Scientist: The target is an importin subunit alpha-like protein from Oleeae, possibly a single domain of it: MLYLGGRFLVHEGCIKPLCDLLVSPNKVEIIKCCLAGVENILEVGEAEKNQDIAEDVNVFAQMIGDAGGLQKIKNLQTHDDGNILEKAVKMLETYWQEEDDEQQLSTI

The starting design is an 89-residue minibinder: SVEEKAERVREFMEEFIEEVEKEDPELAKEMREKLDEAYKARLEEDDDERAEEVAEEFKELAKRAGVSKFIENGLMALFVIVEYDKLNQ

How does it sit on the target?

Colleague: Mainly through helix 4. Binder Met76, Phe79 and Val80 cover a largely nonpolar surface that includes target Pro17, Leu18, Ile30 and Cys33, while binder Asn73 and Tyr84 hydrogen-bond to target Asn40 and Asp20, respectively. On helix 1, Val9 and Phe12 rest against target Phe8, and Arg8 forms a salt bridge with target Glu12. However plausible, all these structures and binding effects are computed, not measured.

Scientist: What happens to binding when the binder carries Phe16 to Tyr?

Colleague: It probably stays level. On helix 1, Phe16 has no lasting contact in the starting model, whereas tyrosine reaches target Leu2. That brings no evident benefit, so the starting design remains the parent, the best design so far.

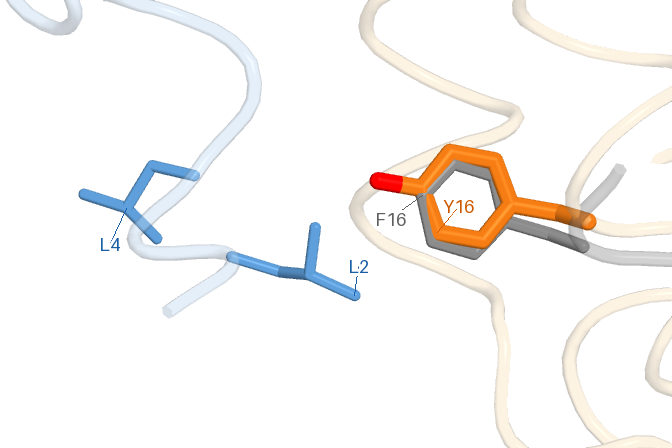
Phe16 to Tyr near target Leu2 and Leu4, with the old side chain gray, the new one orange and target residues blue. Here and below, any dashes link polar atoms that lie close in one sampled model; the text counts only contacts that most of the models share.

Scientist: How does binding shift, if at all, with Phe70 to Val?

Colleague: It is predicted to shift upward. Both side chains only graze target Leu4 from helix 4, so the contacts don't explain the gain. Val70 is carried forward.

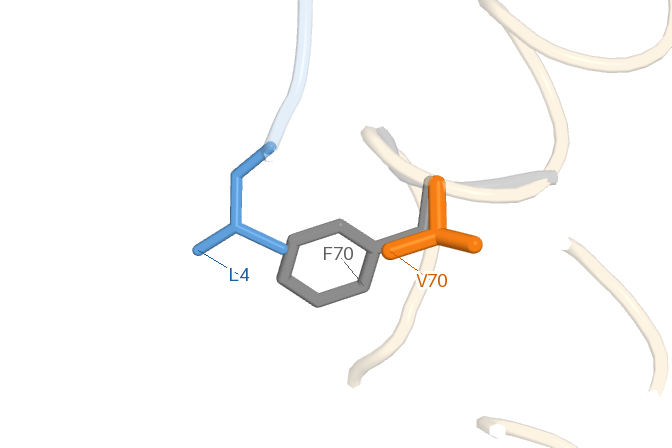
Phe70 to Val beside target Leu4.

Scientist: Is the Val80 to Phe candidate a better binder than the parent?

Colleague: No, it is predicted to be far poorer. Val80 fits against target Pro17 and Leu18, and with phenylalanine the binder cannot be placed reliably. A rigid ring may be too bulky for this spot on helix 4. Valine stays.

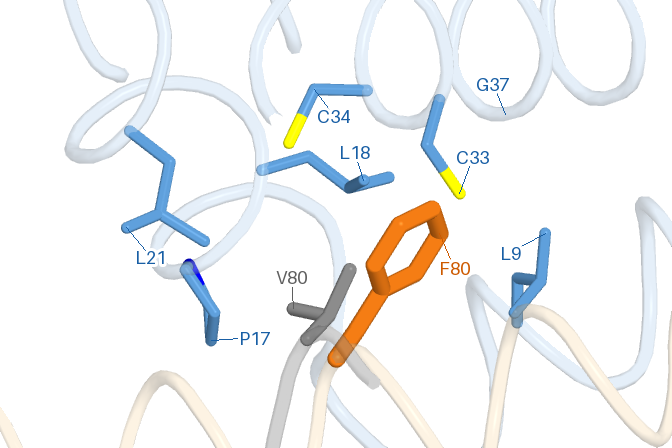
Val80 to Phe among target residues including Pro17, Leu18, Leu21 and Cys34.

Scientist: Is Phe12 to Tyr, together with Phe16 to Asp, an improvement or a regression?

Colleague: A predicted regression, so neither is kept. Either ring at binder position 12 meets target Phe8. In this parent Phe16 lies against target Leu4, while aspartate only brushes target Met1. Trading a nonpolar contact for a charge could be costly, but the two effects aren't separated.

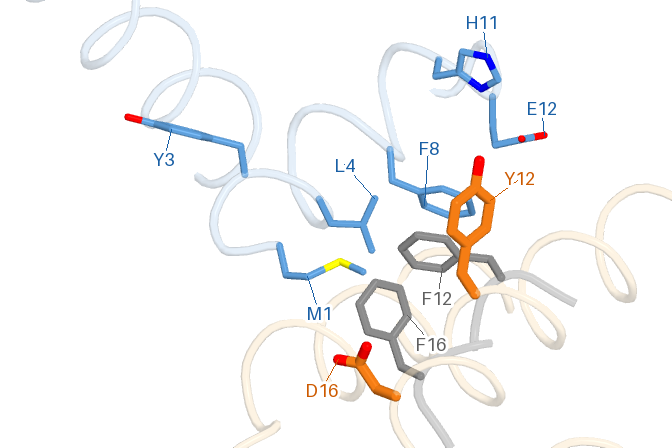
Phe12 to Tyr and Phe16 to Asp, with target residues including Met1, Leu4 and Phe8.

Scientist: Does Phe79 to Leu retain, exceed or fall short of the parent's binding?

Colleague: It is expected to retain it. Phe79 spans target Ile30 and Cys33, and the smaller leucine keeps only Cys33. The Ile30 contact therefore seems dispensable here, but without a gain the parent stands.

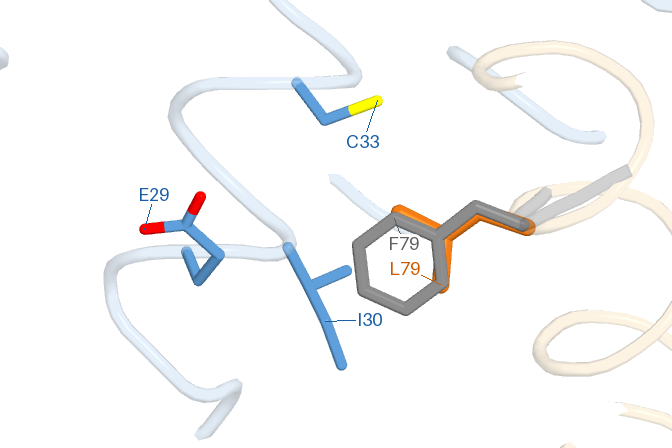
Phe79 to Leu near target Glu29, Ile30 and Cys33.

Scientist: Does Glu15 to Trp reduce affinity?

Colleague: Yes, predicted affinity decreases. Glu15, on helix 1, just skims target Met1, and tryptophan finds no stable partner. Binder Met76 gains contact with target Gly37, so the contacts offer little explanation. Perhaps a large ring is poorly suited to an exposed position. Glutamate stays.

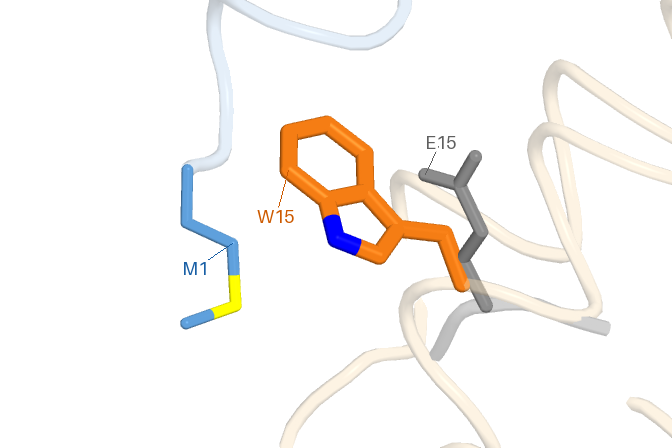
Glu15 to Trp beside target Met1.

Scientist: What happens with Glu15 to Arg plus Glu83 to Arg?

Colleague: Predicted binding deteriorates sharply, and both are dropped. In the parent, Glu15 hardly reaches the target, while Glu83 on helix 4 lies against target Leu21 and Ile30. With the arginines, no reliable bound arrangement emerges. Repulsion between binder Arg83 and nearby target Lys27 is conceivable, though either charge reversal could be responsible.

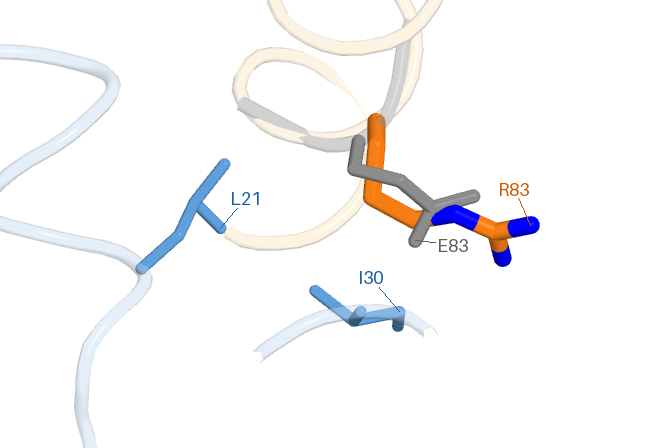
Glu83 to Arg near target Leu21 and Ile30.

Scientist: Does Phe79 to Arg shift binding either way?

Colleague: No shift is predicted. Arginine keeps target Ile30, presumably through its carbon stem, but gives up Cys33. Binder Met76 gains target Gly37. On helix 3, Asp48 loses its salt bridge to target Lys27, while Glu52 escapes the like charge of target Glu29. These changes may cancel, and the parent is unchanged.

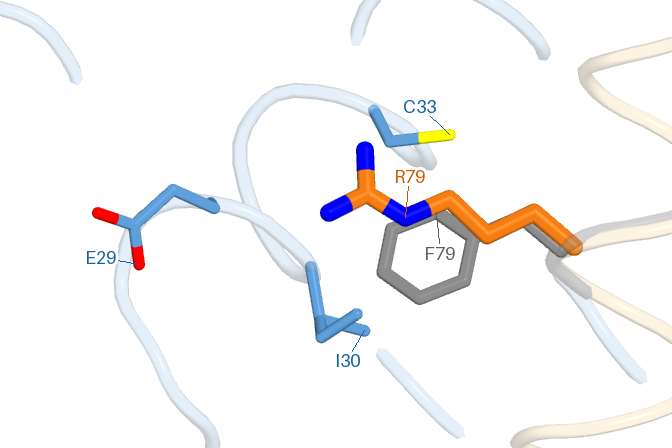
Phe79 to Arg near target Glu29, Ile30 and Cys33.

Scientist: Does Tyr84 to Ile make a better binder?

Colleague: No, a poorer one, by prediction. Tyr84 covers target Pro17, Asp20 and Leu21 and hydrogen-bonds to Asp20. Isoleucine, shorter and without a hydroxyl, keeps only Pro17. Binder Met76 also shifts its contacts, Phe12 loses target Phe8, and Val80 loses target Pro17. The tyrosine may help seat the whole binder, and it stays.

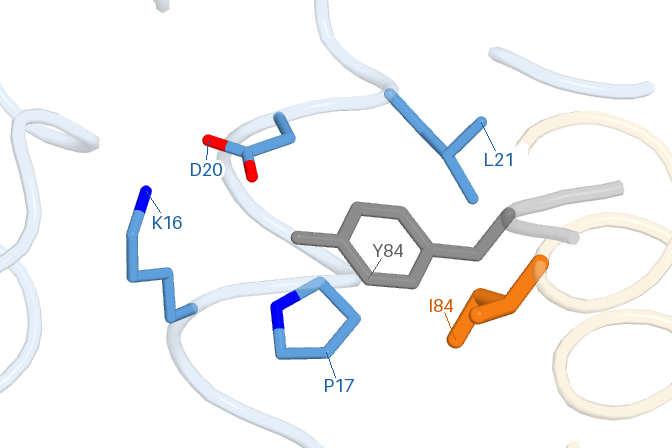
Tyr84 to Ile with target Lys16, Pro17, Asp20 and Leu21.

Scientist: Is Val9 to Tyr an improvement or a regression?

Colleague: A predicted improvement. Valine reaches only target Phe8, whereas tyrosine extends from helix 1 to target Glu12 as well. Binder Met76 gains target Gly37, and binder Ala77 gains target Phe8. The broader side chain plausibly fills space that valine leaves open. Tyr9 joins Val70 in the parent.

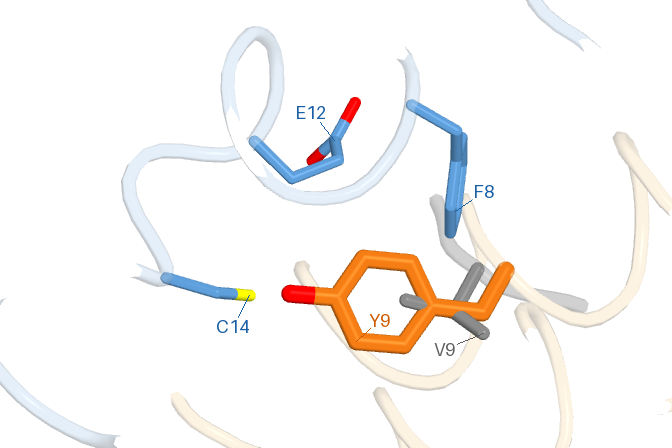
Val9 to Tyr with target Phe8, Glu12 and Cys14.

Scientist: Does Arg8 to Tyr with Asp48 to Glu match, exceed or fall short of that parent?

Colleague: Its computed binding falls short. Tyr8 still touches target Glu12 but cannot reproduce arginine's salt bridge. Glu48 rests on target Ile30, giving up both the bridge to target Lys27 and the unfavorable closeness to target Glu29. Helix 4 gains and loses contacts, with Asn73 adding a hydrogen bond to the backbone of target Gly5. The lost charge pairs may outweigh the gains, though neither replacement can be blamed alone. Both are dropped.

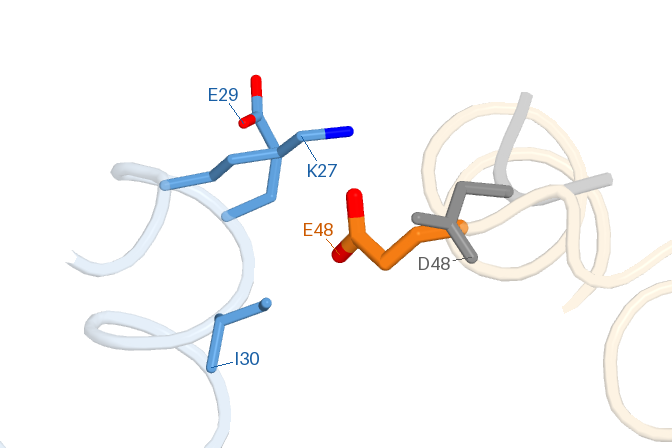
Asp48 to Glu near target Lys27, Glu29 and Ile30.

Scientist: Does Val80 to Met lower affinity?

Colleague: Yes, modelled affinity falls steeply. Methionine keeps target Pro17 and Leu18 and adds Cys14. Elsewhere, however, binder Phe12, Ala77 and Phe79 lose target Tyr3, Phe8 and Glu29, respectively. In these surroundings, the longer chain may lever the binder out of position. The parent keeps valine.

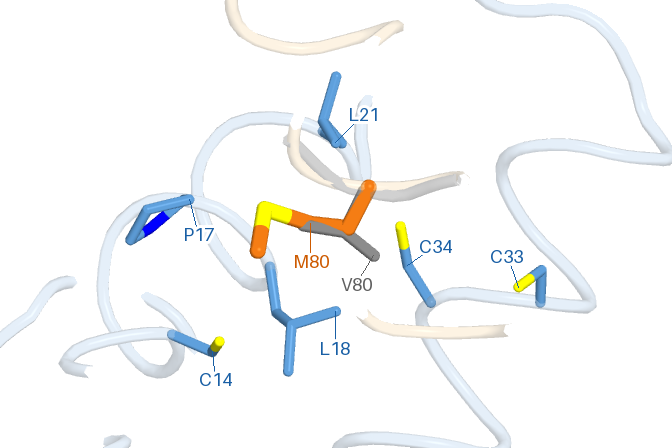
Val80 to Met among target residues including Cys14, Pro17 and Leu18.

Scientist: What happens to binding with Phe79 to Tyr?

Colleague: It is expected to improve. Both rings lie against target Glu29, Ile30 and Cys33, so the contacts don't reveal why. The hydroxyl may suit the polar edge near Glu29, although no hydrogen bond is evident. Tyr79 is carried forward.

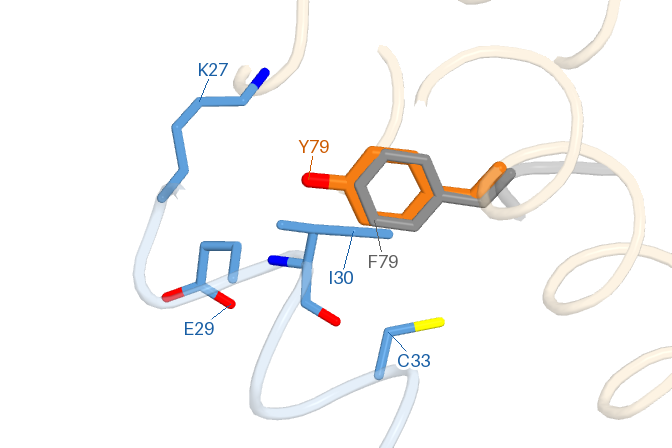
Phe79 to Tyr with target Lys27, Glu29, Ile30 and Cys33.

Scientist: How does binding move, if at all, with Leu87 to Ile?

Colleague: In the prediction, it doesn't. Near the end of helix 4, either isomer touches target Leu21, suggesting that the branching matters little. The parent keeps leucine.

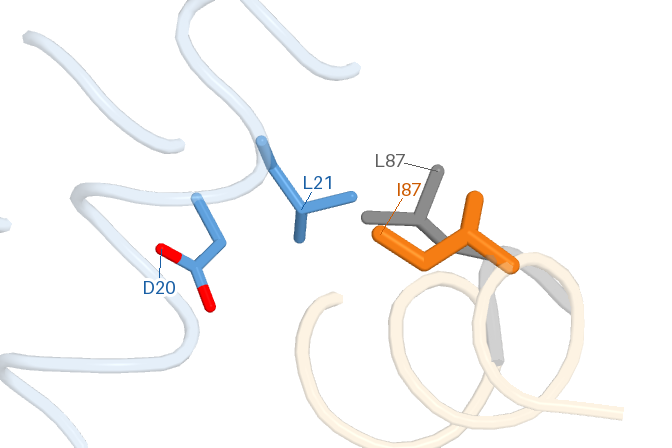
Leu87 to Ile beside target Asp20 and Leu21.

Scientist: Is a candidate with Met76 to Ile and Val80 to Met better than the parent?

Colleague: Yes, it is predicted to be the better binder, and both are kept. Ile76 preserves the contacts with target Cys33, Ala36 and Gly37. Met80 holds target Pro17 and Leu18 and adds Cys14, Leu21 and Cys34, although binder Ala77 loses target Phe8.

Positions 76 and 80 are about a helical turn apart, so the shorter isoleucine may let Met80 settle in a way it cannot beside Met76. That remains an inference, because Ile76 is never examined alone, and this parent also has Tyr79, which the earlier Met80 candidate lacks.

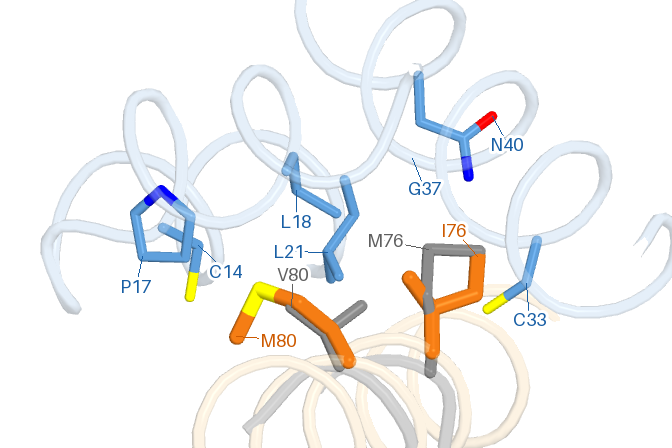
Val80 to Met and Met76 to Ile, with target residues including Cys14, Pro17, Leu18, Leu21, Cys33 and Gly37.

Scientist: Is Glu72 to Asp an improvement or a regression?

Colleague: Neither, as its computed binding is on par. Glu72, on helix 4, only grazes target Asn40, while aspartate hydrogen-bonds to it. Such a bond may merely replace one with water. Glutamate stays.

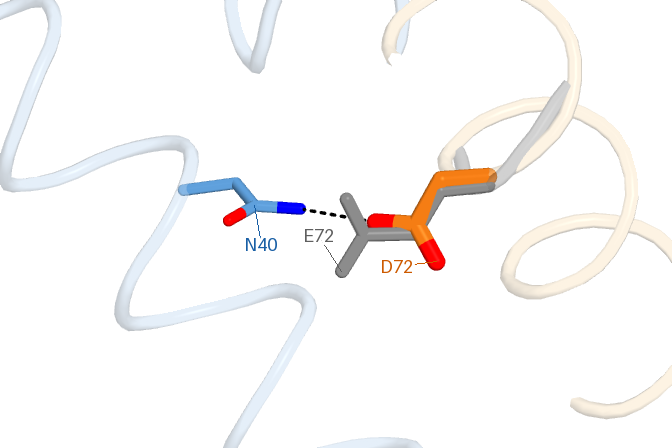
Glu72 to Asp beside target Asn40.

Scientist: Which design comes out best overall?

Colleague: The one combining Val9 to Tyr, Phe70 to Val, Met76 to Ile, Phe79 to Tyr and Val80 to Met: SVEEKAERYREFMEEFIEEVEKEDPELAKEMREKLDEAYKARLEEDDDERAEEVAEEFKELAKRAGVSKVIENGLIALYMIVEYDKLNQ

It is predicted to bind far better than the starting design, and its interface is modelled with confidence.

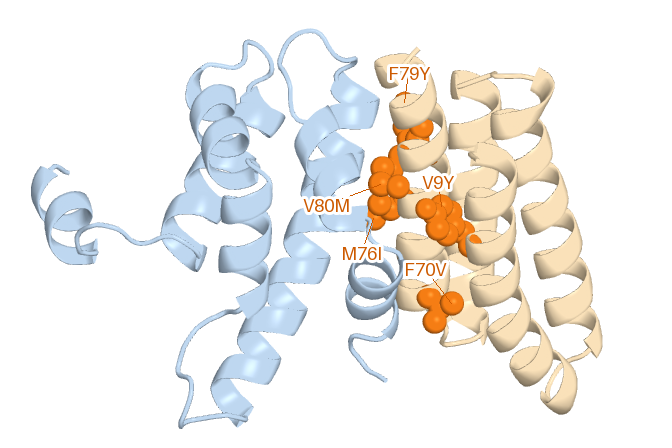
The whole final complex, with the target pale blue, the binder pale orange and side chains that differ from the start as orange spheres.

Scientist: So what does this target want from a binder?

Colleague: The predictions favor a helix with closely fitted nonpolar side chains: Ile76 over target Cys33, Ala36 and Gly37, paired with Met80 among target Cys14, Pro17, Leu18, Leu21 and Cys34. Around that core, they favor Tyr84, which both packs and hydrogen-bonds at target Asp20, and Tyr9 across target Phe8 and Glu12. Binder position 79 tolerates leucine or arginine but does best with tyrosine, and position 87 accepts leucine or isoleucine. Valine beats phenylalanine at 70, for reasons that remain unclear.

The best model also has binder Phe12 and Phe16 against target Phe8 and Leu4, and binder Asn73 hydrogen-bonded to target Asn40. Salt bridges join binder Arg8 to target Glu12, and binder Asp48 and Glu83 to target Lys27.

On the binder, the predictions argue against Phe80, Ile84 and Trp15, and against the pairs Tyr12 with Asp16, Arg15 with Arg83, and Tyr8 with Glu48. They also disfavor Met80 alongside the original Met76 and Phe79, so a larger side chain in this core is best chosen together with its neighbors.